The target is a bacterial YozE SAM-like domain-containing protein. Its binding site spans several helices and the loops between them, with a hydrophobic, phenylalanine-rich patch beside a more polar loop.

Target sequence: MFEGEIQSCATRFHELLALDHSQREPWGSRHGLAFATYALQHPGAFPAATLDRSWIALHRIYGCGDDPGRVFERFRREGNRARWDSPPRPTPPEQFPRVTIADLANFEAETYAEMLDQWARATLDWYEKRKT

The starting design is a helical minibinder of 82 residues: SENADERVYKEALDEFDMFIEHFKKFVRERGKFDEEVERIVRKRFDRVLQFVALMGVDDEFLERLEEMFEELVEFYRRRFSQ

Predicted starting complex, target first:
């Protein structure tokens, strides 16, 4: 079960990435948010710079209410020169996160935006060690 | 196995390569490369660059991807202007 869940998350992530290749909504415009959320839940698999930007993305969008499109556009435009008014990325908790990519079911078009939003918010709360 | 930095650059290249394959397919299916087609592929490319920038690759790498994209756009502009 534990090993199956780990393999399932990675397999599910690659399936989600493949949906973006279709250039279809609602998946394509949310690709960066999905990636940021996944990376923060798998910190051993990504470099610190990736994790720090992913953290900033979630913190700005869900902690500060910034427009997602503008956050990702700023990453593209400013690159490593950007200075963000966000706290440093916390150490991830030891406990398993309550919401993972496995909970996004089959990435169905009608529910994807809401489920991704729930997953991203839960990930921010998990890093900030908030009870929900 | 690869270190985390090499993995990120490999993922970025894979995203770019898949975009290029979809770009070529899109142009082939349309049979033309006019202002509307170019606007669409540029919007799609900007989305790819936003994603790759999030991965934390260096700015020089992003610039190289842009250069490769612009060369392909110029190629299609010339091919369909004749």
């Amino acid at each position: 079960m534990f090993e199956g869940e780990i393999q399932s998350c990675a397999t599910r992530f690659h399936e989600l990435l493949a949906l973006d290749h279709s250039q279809r909504e609602p998946w394509g415009s949310r690709h960066g948010l999905a990636f940021a959320t996944y990376a923060l839940q798998h910190p051993g698999a990504f470099p610190a710079a990736t994790l720090d930007r992913s953290w900033i993305a979630l913190h700005r969008i869900y902690g500060c209410g910034d427009d997602p499109g503008r956050v990702f556009e700023r990453f593209r435009r400013e690159g490593n020169r950007a200075r963000w008014d966000s706290p440093p990325r916390p150490t991830p908790p030891e406990q398993f996160p309550r919401v993972t990519i496995a909970d996004l079911a089959n990435f169905e078009a009608e529910t994807y935006a809401e489920m991704l939003d729930q997953w991203a918010r839960a990930t921010l709360d998990w890093y900030e060690k908030r009870k929900t | 196995s690869e270190n985390a930095d090499e993995r990120v650059y490999k993922e970025a290249l894979d995203e770019f390569d898949m975009f290029i394959e979809h770009f070529k397919k899109f142009v082939r299916e349309r049979g033309k490369f006019d202002e509307e087609v170019e606007r669409i592929v540029r919007k799609r490319f900007d989305r790819v660059l936003q994603f790759v920038a999030l991965m934390g690759v260096d700015d020089e790498f992003l610039e190289r991807l842009e250069e490769m994209f612009e060369e392909l756009v110029e190629f299609y502009r010339r091919r369909f202007s004749q």

All structures and binding changes described here are predicted by computation, and none is measured in a lab.

At the start, the binder's second helix sets L54 among the target's G32, F35, A36, R53, F72 and F75, while the binder's R44 and R47 reach the loop running from target Q23 to G28. The first helix stretches from target P47 to target H21. Each candidate is made from, and compared with, the best design so far, which I call the incumbent. Swaps are always in the binder, and target residues are labelled as such.

The first candidate combines V8W and L54F, and computed binding goes down. In the incumbent, V8 on the first helix rests against target P47, and L54 fills the hydrophobic patch. The candidate has no reliably modelled pose, so its contacts are unknown. Both swaps add bulk, which suggests crowding, but either could be responsible.

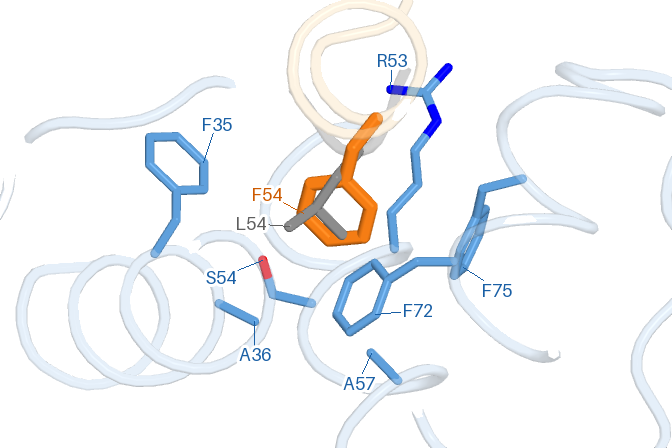
L54F among target F35, A36, R53, F72 and F75, with the old side chain in gray, the new one in orange and target residues in blue. Each close-up shows one of several predicted models, with close polar atoms joined by dashes; the text follows the consensus of the predictions, so the two can differ.

With V8P and E11M, both in the first helix, computed binding stays about level. Proline keeps the contact with target P47, and methionine reaches target F35 and F46, where glutamate only grazed target H14. Elsewhere, R7 replaces A4 against target P47, and H22 loses a hydrogen bond to the backbone of target H21. The gains and losses may simply cancel.

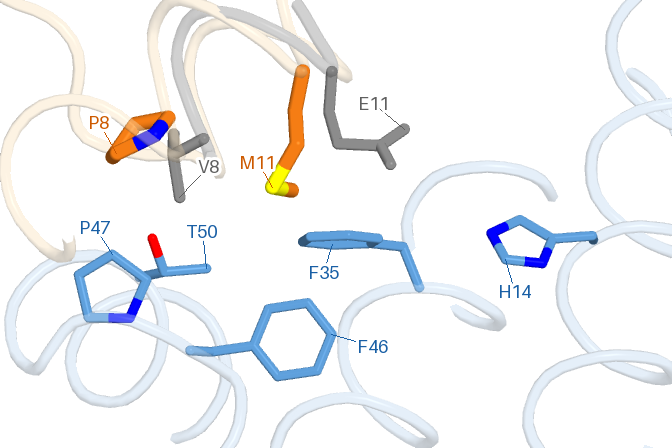
V8P and E11M with target H14, F35, F46 and P47.

A4P with F26R also leaves computed binding essentially unchanged. Proline lies against target P47 as alanine did, and farther along the first helix, position 26 makes no lasting target contact as either residue. The starting design remains the incumbent.

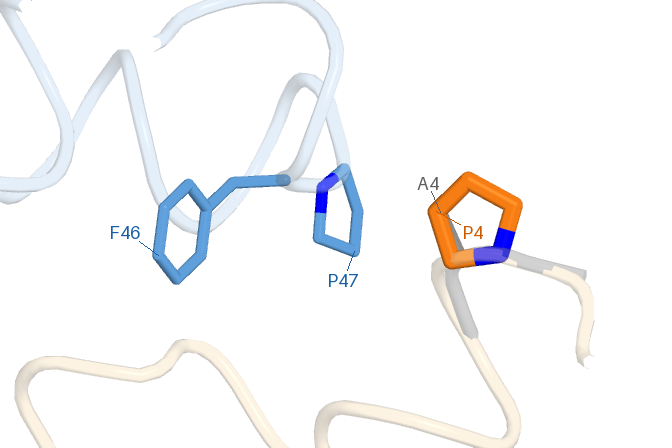
A4P beside target F46 and P47.

Next come R44Y and R47Y on the second helix, and computed binding goes up sharply. R44 leaned on target Q23; Y44 keeps that contact, adds target W27, and hydrogen-bonds to the backbone of target R24 and W27. Y47 gives up arginine's salt bridge to target E25 but stays on target G28 and S29 and adds target H31. Meanwhile, K43 takes over the salt bridge and F26 meets target Q23. Flat, rigid rings probably fit this loop better than flexible arginines do, though the credit belongs to the pair. Both swaps carry forward.

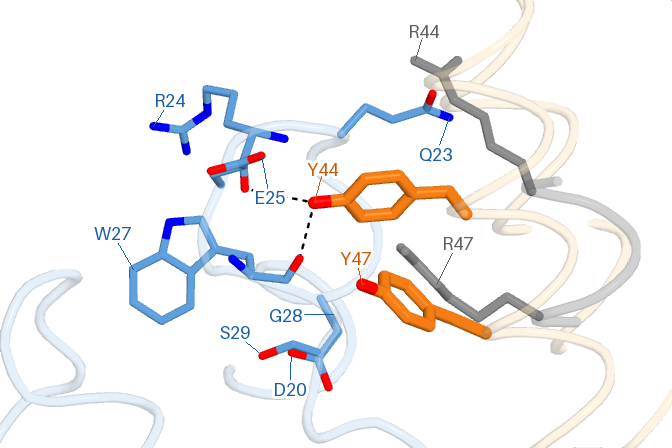
R44Y and R47Y with target Q23, R24, E25, W27, G28 and S29.

Pairing V41N with F51Q on the same helix sends computed binding far down. N41 forms a hydrogen bond to target Q23, which valine hardly reached. F51 sat against target L17, H31 and F35, whereas glutamine keeps the latter two and hydrogen-bonds to the histidine but loses the leucine. E15 and Y47 also stop packing against target H31. The new hydrogen bonds seem a poor trade for the lost packing.

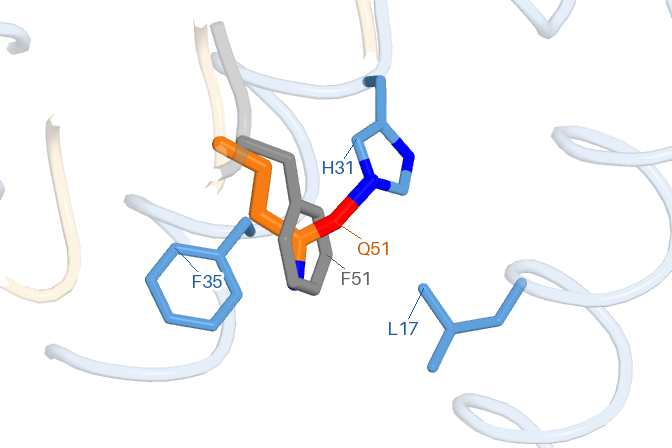
F51Q with target L17, H31 and F35.

For E15Q plus Y44F, computed binding goes down. On the first helix, Q15 retains glutamate's hydrogen bonds to target H21 and H31 but no longer packs against the latter. F44 lies along target D20, H21, Q23, R24 and W27, yet without a hydroxyl it loses the hydrogen bonds to the loop backbone. That is a plausible cause, although it isn't isolated, and the salt bridge from D46 to target R76 disappears too.

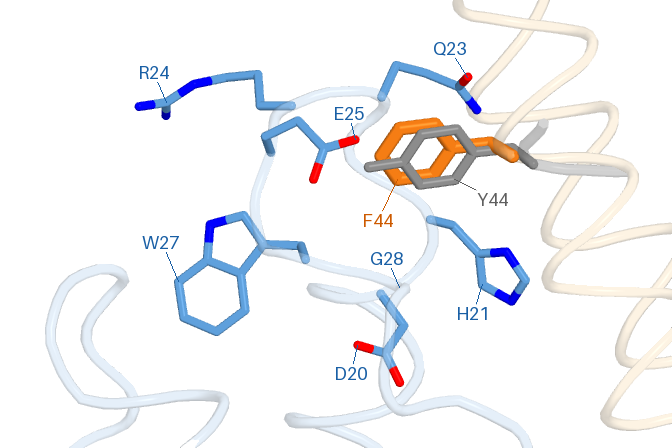
Y44F with target D20, H21, Q23, R24 and W27.

E15H and Y47L together bring computed binding down a long way. H15 touches target L17 instead of hydrogen-bonding to target H21 and H31. L47 still covers target G28 and S29 but falls short of target H31. Both positions thus let go of the same histidine, and Y44, F51 and L54 lose some packing as well, which suggests a generally looser fit.

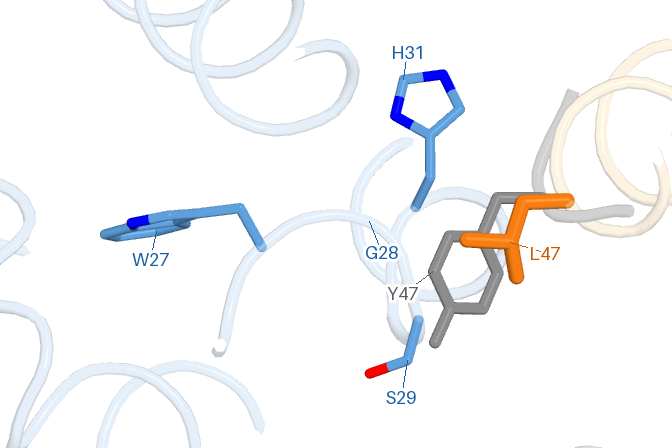
Y47L with target W27, G28, S29 and H31.

The next candidate carries L49Q and G56A, and its computed binding goes up. On the second helix, Q49 rests against target R76 just as leucine did. In the loop after that helix, alanine packs against target R53, which glycine only brushed. The added methyl group may help, or glutamine may better suit a spot next to a charged residue. This candidate becomes the incumbent.

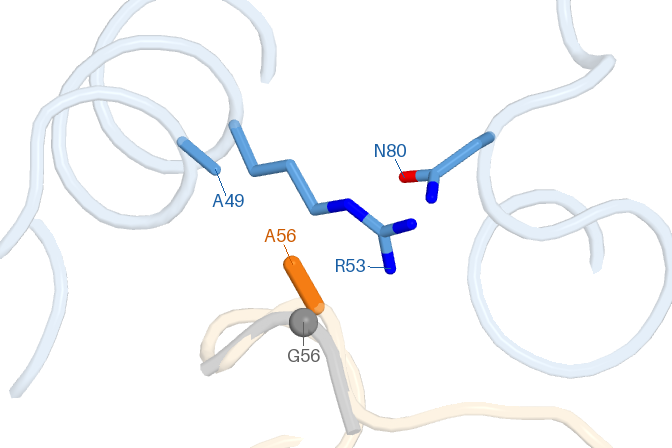
G56A with target A49, R53 and N80.

Swapping in A4E and H22N makes no real difference to computed binding. These first-helix positions keep their partners, target P47 and target H21 respectively, which fits with both being tolerant spots. Neither swap is kept from this candidate.

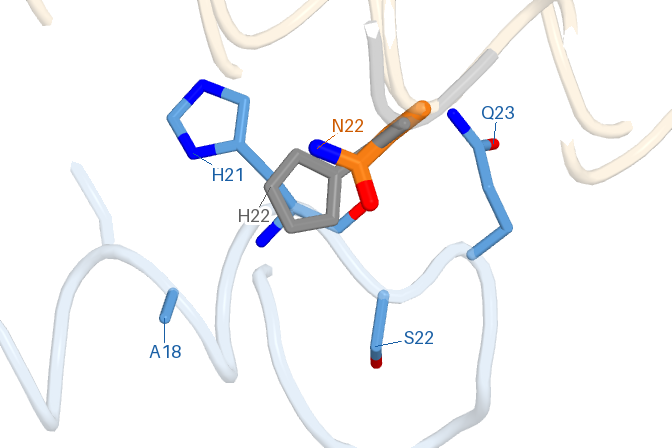
H22N with target A18, H21, S22 and Q23.

With V48I and L54K on the second helix, computed binding goes down steeply. V48 only skims target H21 and H31 in the incumbent, while L54 is surrounded by the hydrophobic patch. No trustworthy pose emerges for the candidate. My inference is that burying a positive charge among phenylalanines and beside target R53 is costly, though V48I may contribute.

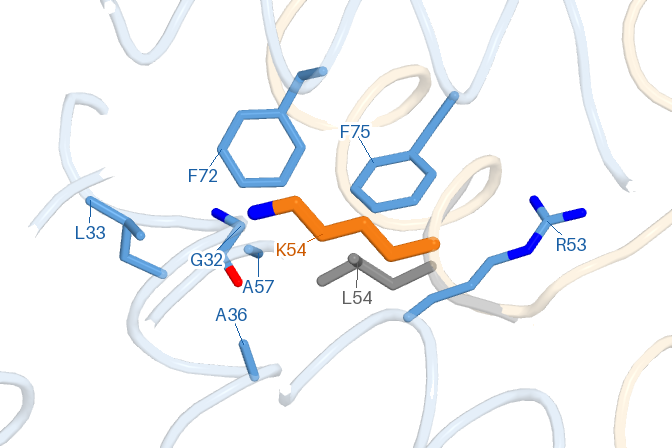
L54K, laid onto the incumbent's pose, among target G32, A36, R53, F72 and F75.

F19W with Y47M also takes computed binding far down. F19, on the first helix, has only glancing contact with target H21 and Q23, and tryptophan finds no stable partner. M47 keeps tyrosine's contacts with target G28 and H31, drops target S29, and adds target D20 and H21. Nearby, Y44 loses its hydrogen bond to the backbone of target R24. Methionine makes plenty of contact, so the ring's shape may be what matters at position 47.

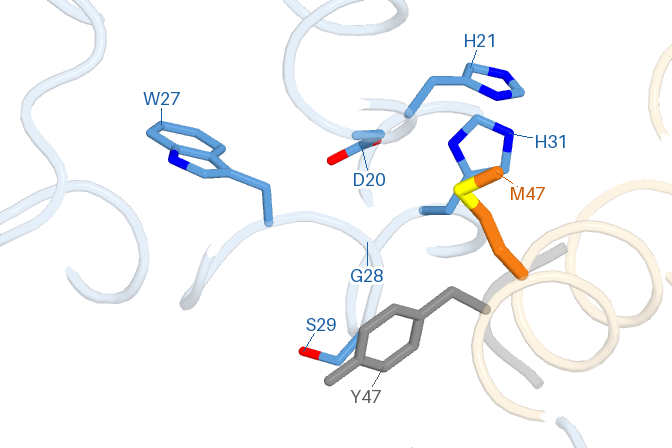
Y47M with target D20, H21, G28, S29 and H31.

When F19H is combined with F51L, computed binding goes down heavily. The model cannot place this candidate with confidence, leaving no new contacts to read. Leucine may be too small to span target L17, H31 and F35 as F51 does. F19, despite its marginal target contact, could also be supporting the binder's own fold.

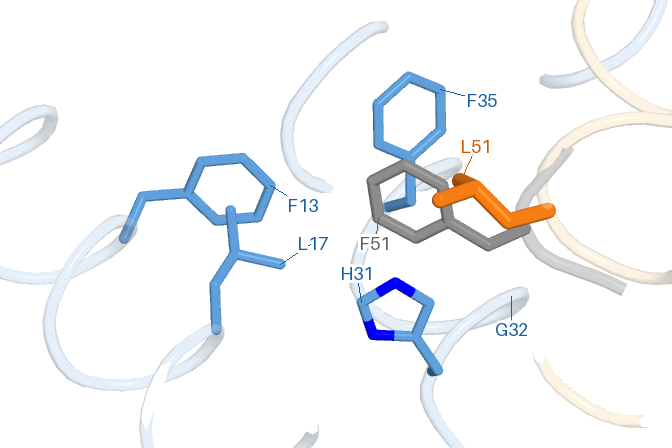
F51L with target F13, L17, H31 and F35.

R7K and E15Y, both on the first helix, push computed binding down by a wide margin. R7 only grazes target A45 in this incumbent, and lysine holds no contact. Y15 lies against target L17, forfeiting glutamate's hydrogen bonds to target H21 and H31, while F51 loses its own contact with that leucine. Position 15 looks the likelier cause, since a bulky ring replaces a compact hydrogen-bond acceptor.

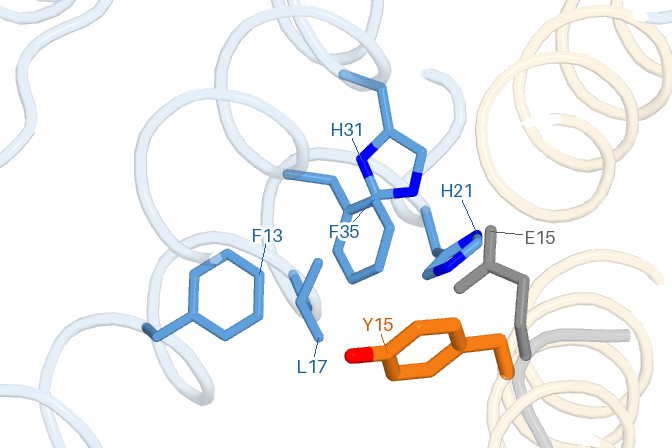
E15Y with target L17, H21, H31 and F35.

H22N appears again, now with M55L, and computed binding goes up. N22 stays against target H21 and adds a hydrogen bond from its backbone to target Q23. At the end of the second helix, L55 keeps methionine's contact with target F35 and restores a backbone hydrogen bond to target T50 seen in the starting design. R7 also regains its bond to the backbone of target A45. Since H22N changed little alongside A4E, the gain may come from M55L or from the combination. Both swaps join the incumbent.

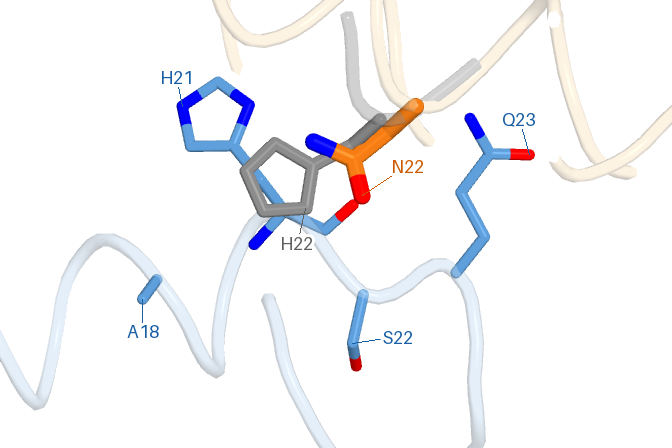
H22N beside target A18, H21, S22 and Q23.

After R7Q and A56G, computed binding holds roughly steady. Q7 keeps the hydrogen bond to the backbone of target A45, and its packing shifts from target A45 and F46 to target P47. Glycine gives up most of alanine's contact with target A49 and R53. Unless Q7 compensates, that methyl group is dispensable, a reason not to credit G56A alone for the earlier gain. The incumbent stays.

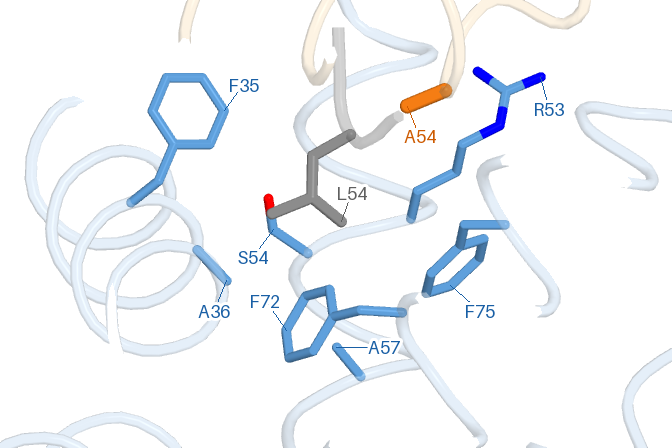
R7Q with target A45, F46 and P47.

Y44E together with L54A drives computed binding far down. There is no dependable pose to inspect, but the chemistry suggests two problems. Glutamate removes the ring that lay against target D20, Q23 and W27 and puts a negative charge near that aspartate. Alanine probably leaves much of leucine's space in the hydrophobic patch empty.

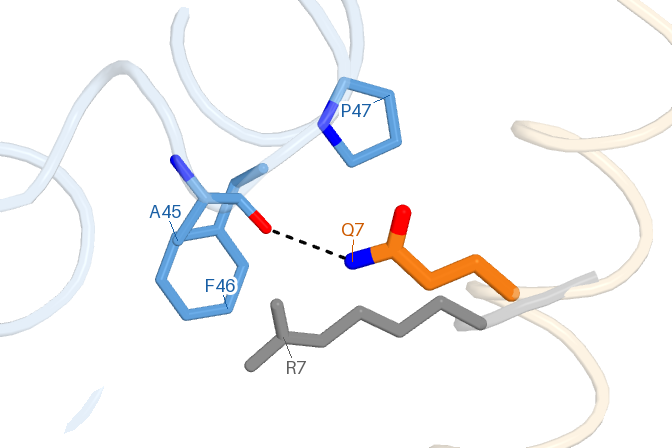
L54A among target F35, A36, R53, F72 and F75.

With F23Y and K43L, computed binding goes down sharply. F23, on the first helix, scarcely reaches target Q23, and tyrosine makes no lasting contact. On the second helix, leucine cannot replace the salt bridge from K43 to target E25. Y44 also shifts toward target Q23 and R24, losing its packing and hydrogen bond with target W27. The lysine may help hold the loop in register, though an effect of F23Y cannot be excluded.

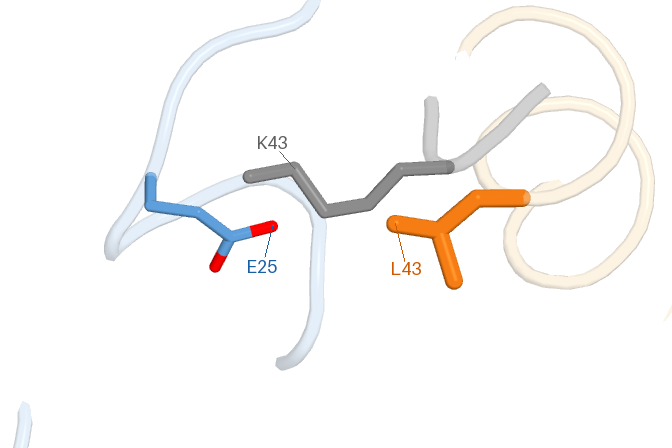
K43L with target E25.

The best design overall is therefore the incumbent carrying H22N, R44Y, R47Y, L49Q, M55L and G56A. Its computed binding is far above that of the start, and its interface is predicted with confidence.

Final sequence: SENADERVYKEALDEFDMFIENFKKFVRERGKFDEEVERIVRKYFDYVQQFVALLAVDDEFLERLEEMFEELVEFYRRRFSQ

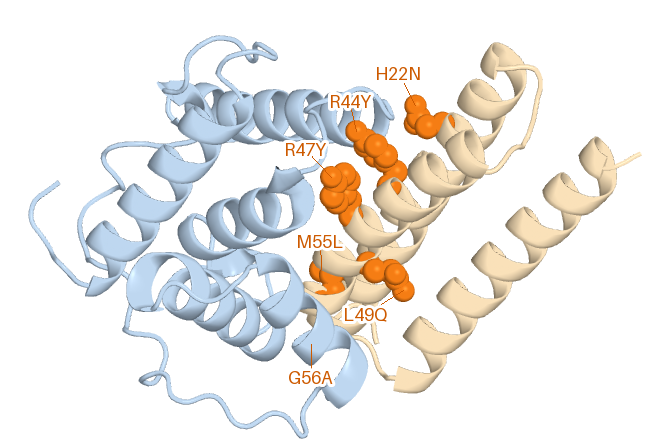
The whole final complex, with the target in pale blue, the binder in pale orange and the side chains that differ from the start as orange spheres.

For this target, the predictions favor a binder whose second helix grips both the hydrophobic patch and the polar loop. That means a medium-sized aliphatic side chain, leucine, at position 54, and phenylalanine at 51 across target L17, H31 and F35. At the loop they favor tyrosine at 44, for its ring and its hydroxyl, tyrosine at 47 reaching target H31, and a positive charge at 43 facing target E25. On the first helix, they favor glutamate at 15 to hydrogen-bond with target H21 and H31. N22 with L55, and Q49 with A56, bring further predicted gains, while positions 4 and 7 appear forgiving.

Because the swaps all come in pairs, each single-position preference is an inference. With that caveat, the predictions argue against enlarging, shrinking or charging position 54, removing the rings at 44, 47 or 51, putting a ring at 15, or dropping the charge at 43. They also suggest caution with F19 and F23, which hardly touch the target but are changed only in candidates whose computed binding goes far down.